The target is a DNA binding domain-containing protein of the excisionase family from Lachnospiraceae, possibly just one domain of it.

Target sequence: MEQIKDFEPDEIPIWNKFMLTKQKASAYSHIGLNKLEELLRNPTCTFVLYVGKKKLIKRTEFEKYILDNVEI

Starting nanobody, numbered sequentially along the chain: QVQLVESGGGSVQAGGSLRLSCAASGVTISDYVMGWFRQAPGKQREFVAAIIGPNDETYYADSVKGRFTITRDNAKNTMYLQMDSLKPEDTAVYYCNAQGVDDDDGDENYWGQGTQVTVSS

All structures and binding effects here are computed rather than measured, and may be mistaken.

## Variant 1: two positive charges

What does I52→K + Y59→R do in the binder's CDR2? The starting design, the initial reference, has no reliable pose, so neither original residue has known contacts.

Result: Predicted affinity falls. The variant also fails to settle on the target, leaving no contacts to explain the drop, and both mutations are discarded.

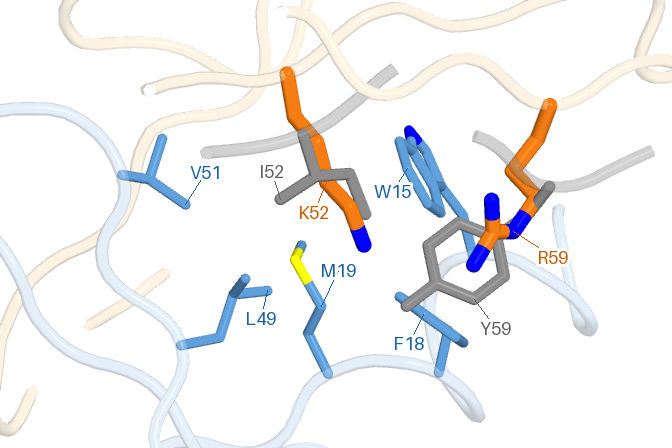
I52→K + Y59→R near target W15, F18, M19, L49 and V51, with old side chains gray, new ones orange and target residues blue. In every panel, a dashed line is a polar contact in that particular model; some don't hold up in repeat predictions, and the text doesn't count them.

## Variant 2: a proline and an aspartate

How does D31→N + P54→D fare? These residues, in CDR1 and CDR2, likewise have no established target partners.

Result: The pair is expected to enhance affinity and becomes the reference. A pose emerges in which N31 grazes target V51 and G52. D54 rests on target Y50, hydrogen-bonds with it backbone to backbone, and also bonds to the target G52 backbone. Replacing proline frees a backbone NH, which may help the loop pair with this strand, though neither mutation is tested alone.

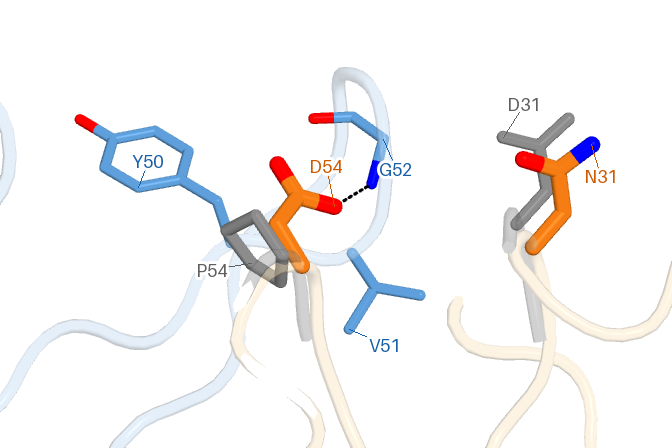
P54→D + D31→N beside target Y50, V51 and G52.

## Variant 3: threonine at 59

What follows from Y59→T, where the CDR2 tyrosine lies against target F18?

Result: The variant is inferior by the score, and its pose is uncertain. Threonine is probably too short to replace the aromatic contact, so Y59 stays.

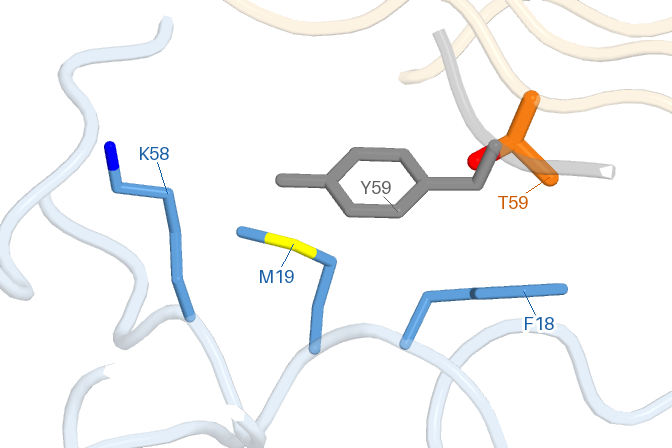
Y59→T with target F18, M19 and K58.

## Variant 4: aspartate at 52

What is the effect of I52→D, given that this isoleucine sits against target M19 and L49?

Result: Predicted affinity falls sharply, and no dependable pose remains. Burying a charge between these hydrophobic side chains is likely costly.

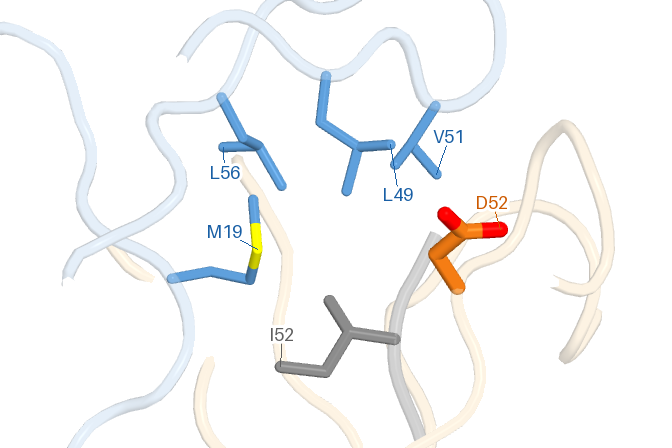
I52→D with target M19, L49, V51 and L56.

## Variant 5: two tyrosines

Does Y32→M + Y110→A change anything? Y32 in CDR1 only brushes target V51, and Y110 in CDR3 has no consistent partner.

Result: Predicted affinity is about level, and the reference is kept. M32 still brushes V51, A110 makes no lasting contact, and binder Q99 gains a hydrogen bond to target W15. Both mutated positions appear peripheral.

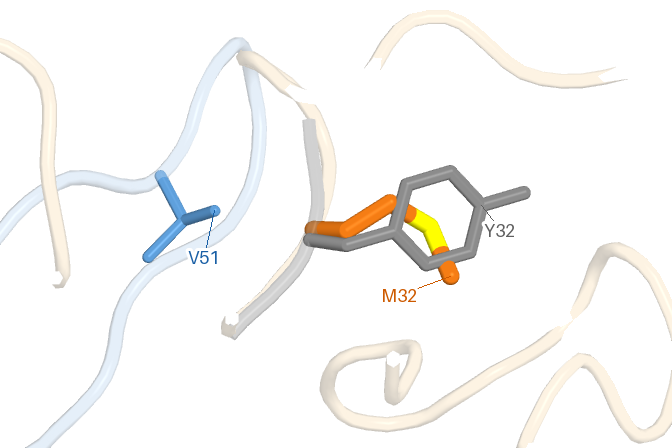
Y32→M next to target V51.

## Variant 6: lysine and tryptophan

What happens with Y59→K + N109→W? Y59 leans on target F18, while N109 in CDR3 just reaches target E11.

Result: This combination is expected to reduce affinity, and the pose becomes unreliable. Losing the ring at 59 would fit the earlier tyrosine replacements, but the tryptophan may also contribute.

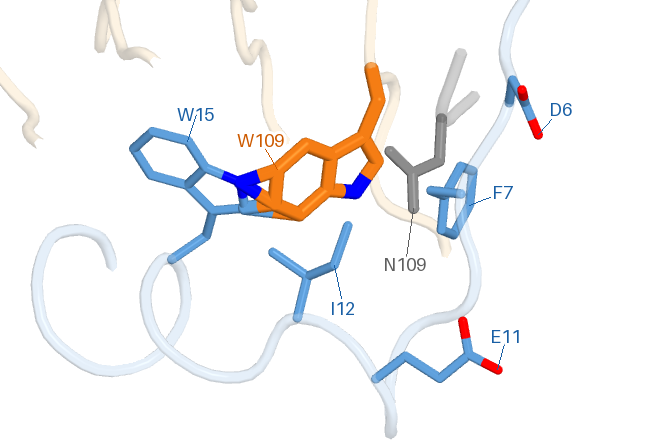
N109→W with target D6, F7, E11, I12 and W15.

## Variant 7: two threonines

How does E57→T + Q99→T compare? E57 in CDR2 contacts target L49 and forms a salt bridge with target K58, and Q99 in CDR3 lies on target W15.

Result: It is superior by the score and is carried forward. T57 gives up the salt bridge and only skims L49, while T99 both packs against W15 and hydrogen-bonds to it. Binder V33, A50 and D103 gain contacts with target M19, W15 and T21, respectively. The shorter side chains may let the surfaces sit closer.

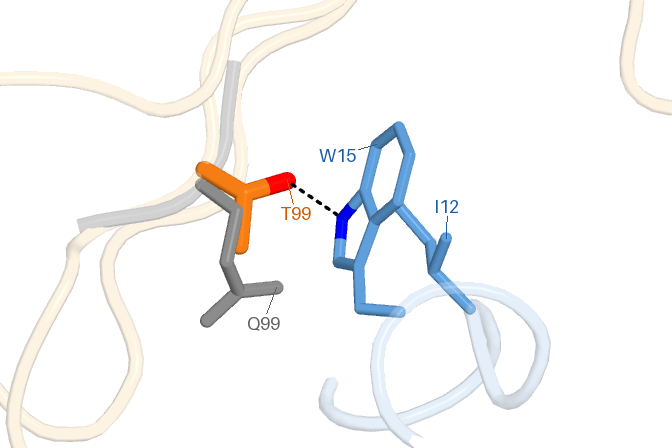
Q99→T beside target I12 and W15.

## Variant 8: arginine, tyrosine and glycine

What comes of Y32→R + D102→Y + N109→G? Y32 grazes target V51, D102 in CDR3 lies against target K54 in a salt bridge, and N109 now rests on target I12.

Result: Predicted affinity falls steeply, with no trustworthy pose. Removing the charge partner of K54 is a plausible cause, but the three effects cannot be separated.

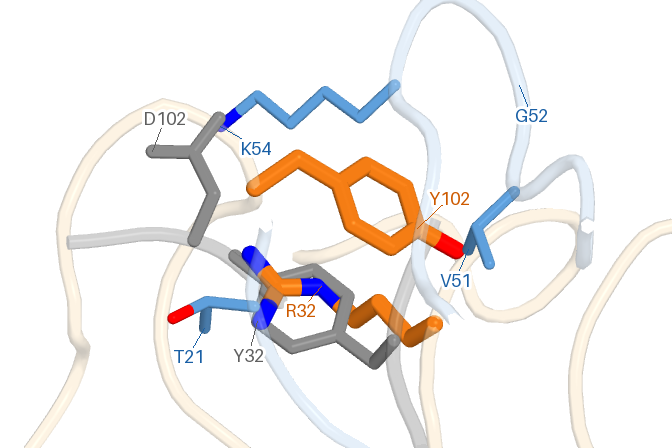
D102→Y + Y32→R, laid onto the earlier design's pose, with target T21, V51, G52 and K54.

## Variant 9: three aliphatic residues

What does G53→L + V101→I + N109→A do? G53 in CDR2 lightly contacts target Y50 and V51. V101 in CDR3 nestles against target V51, K54 and L56, and N109 against I12.

Result: The variant is far inferior by the score and has no settled position on the target. Leucine might crowd the strand where glycine fits, although any of the mutations could be responsible.

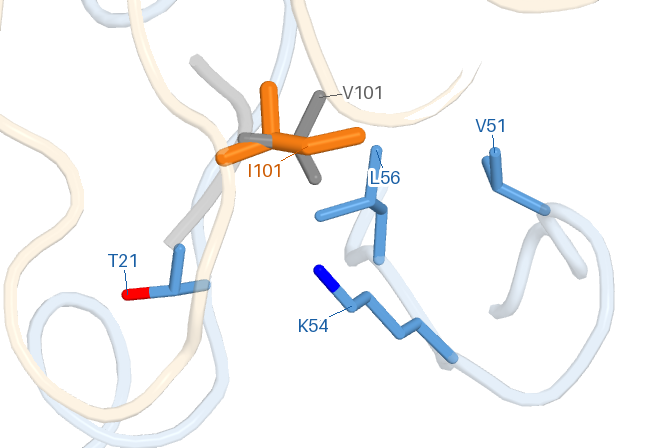
V101→I with target T21, V51, K54 and L56.

## Variant 10: one carbon more at each site

What about V33→I + V101→L + D102→E? V33 in CDR1 contacts target W15 and M19, V101 meets target V51, K54 and L56, and D102 pairs with K54.

Result: Predicted affinity rises, making this the reference. I33 keeps its partners, L101 shifts to W15 and M19, and E102 preserves the salt bridge. Binder D103 gains a hydrogen bond to the target K22 backbone, while binder D105 loses its salt bridge to K54. Fuller hydrophobic coverage of W15 and M19 may explain the combined gain.

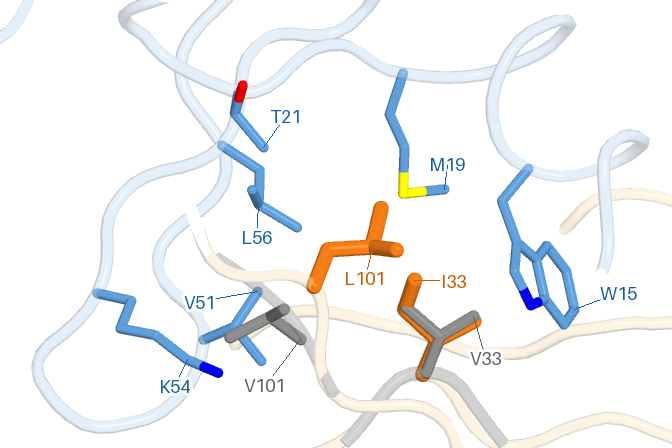
V101→L + V33→I with target W15, M19, T21, V51, K54 and L56.

## Variant 11: serine and phenylalanine

How does the binder respond to T57→S + L101→F? In the reference, T57 sits on target L49, and L101 on target W15 and M19.

Result: The change is expected to reduce affinity. S57 hardly reaches L49, and F101 leaves its predecessor's partners to skim target T21 and K54. Binder D103 loses hydrogen bonds to target T21 and the backbones of K22 and Q23, suggesting that the ring displaces the loop.

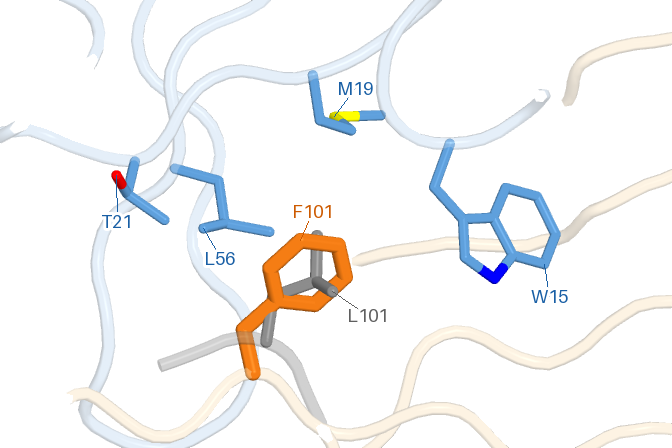
L101→F with target W15, M19, T21 and L56.

## Variant 12: glycine and valine

Where does N31→G + E102→V lead? N31 makes glancing contact with target V51, G52 and K54, and E102 forms the salt bridge to K54.

Result: Predicted affinity falls. G31 still grazes V51 and G52, but V102 cannot pair with the lysine and scarcely meets it. Binder D103 again loses its bonds to the target K22 and Q23 backbones, so the salt bridge may help position CDR3.

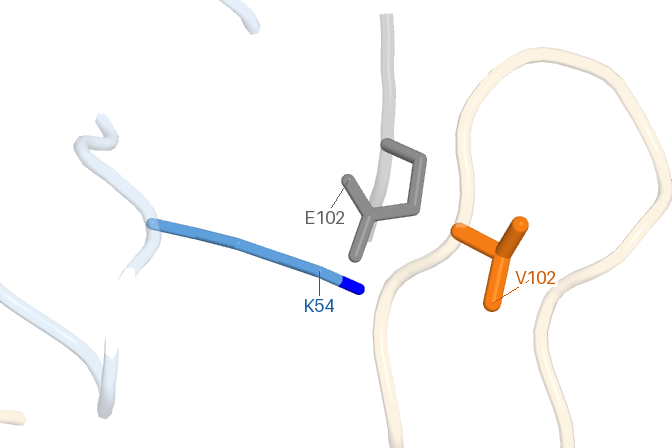
E102→V next to target K54.

## Variant 13: threonine at 52

What does I52→T do on its own? The isoleucine currently contacts target M19, L49 and V51.

Result: It is expected to enhance affinity greatly and becomes the reference. T52 retains only M19, while binder L101 adds a contact with target L56. The contacts do not fully explain so large a gain. Perhaps a smaller, uncharged, branched residue eases crowding without aspartate's burial cost.

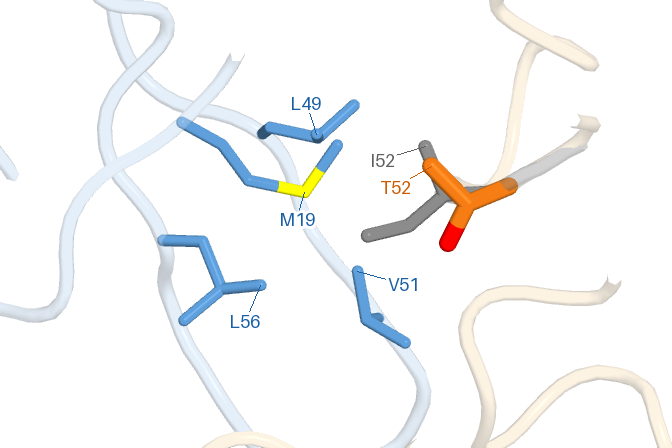
I52→T with target M19, L49, V51 and L56.

## Variant 14: two asparagines

How does N97→D + N109→M fare in CDR3? N97 brushes target I12 and W15, and N109 lies against I12.

Result: This variant is inferior by the score. D97 only grazes W15, and although M109 keeps I12, framework residues F37 and W111 of the binder lose it. A new charge or a longer side chain may disturb that hydrophobic cluster.

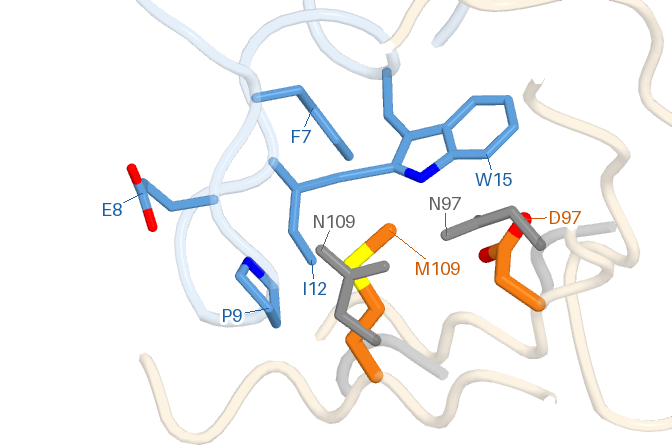
N109→M + N97→D with target F7, E8, P9, I12 and W15.

## Variant 15: two aspartates

What follows from D54→W + D104→T? D54 shares a backbone hydrogen bond with target Y50, and D104 in CDR3 hydrogen-bonds to target Q23.

Result: Predicted affinity falls a long way, and the pose is no longer credible. Tryptophan's bulk could disrupt the backbone pairing, threonine could lose Q23, or both.

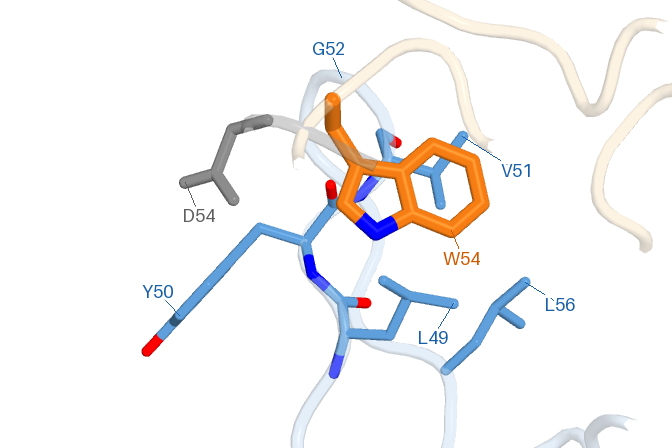
D54→W, laid onto the earlier design's pose, with target L49, Y50, V51, G52 and L56.

## Variant 16: leucine and glutamine

What is the effect of T52→L + T99→Q? T52 touches target M19, and T99 packs against and hydrogen-bonds to target W15.

Result: The pair is expected to reduce affinity severely and yields no reliable pose. Each position grows larger, consistent with limited room near M19 and W15, though their shares are unknown.

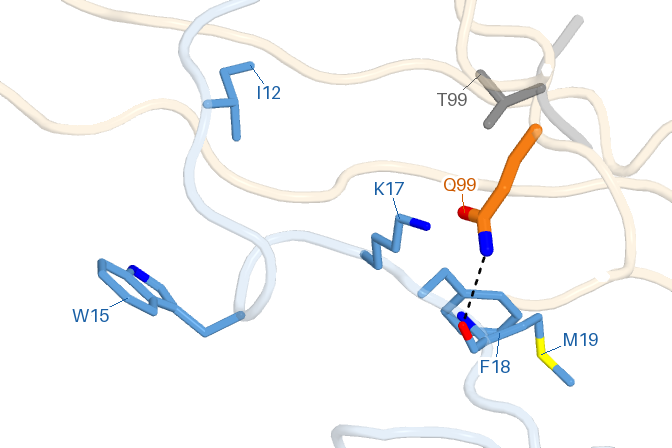
T99→Q with target I12, W15, K17, F18 and M19.

## What does this target want from a binder?

The best design is variant 13, carrying D31→N + V33→I + I52→T + P54→D + E57→T + Q99→T + V101→L + D102→E. It is far superior to the start by the score, with a moderately confident predicted interface.

Its sequence: QVQLVESGGGSVQAGGSLRLSCAASGVTISNYIMGWFRQAPGKQREFVAAITGDNDTTYYADSVKGRFTITRDNAKNTMYLQMDSLKPEDTAVYYCNATGLEDDDGDENYWGQGTQVTVSS

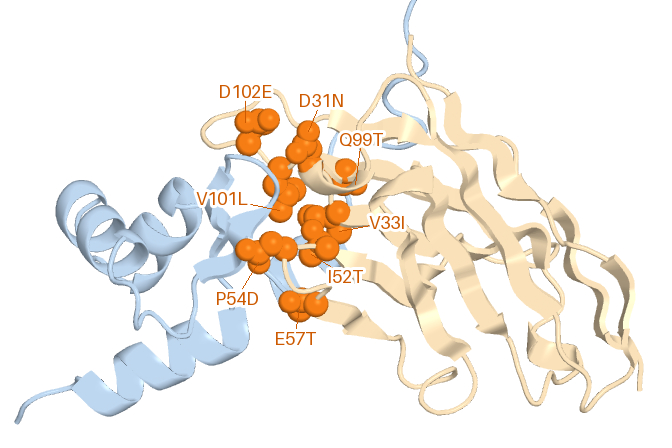
The whole final complex, target pale blue and binder pale orange, with side chains that differ from the start as orange spheres.

The predictions favor hydrophobic coverage of target W15, F18 and M19, using aliphatic I33 and L101, aromatic F47 and Y59, and compact A50, T52 and T99. Single mutations support tyrosine at 59 and threonine at 52 most directly. Binder F37, N109 and W111 surround target I12, and R45 rests on target F7.

Polar contacts complete the modelled interface. Binder D54 pairs with the target Y50 backbone, acidic E102 meets target K54, D103 bonds to the target K22 and Q23 backbones, and D104 bonds to Q23.

The predictions disfavor charge at 52 and losing the ring at 59. Less certainly, because these mutations come in combinations, they also disfavor bulky residues at 53 and 54, an aromatic at 101, removing the acid at 102, and replacing N109.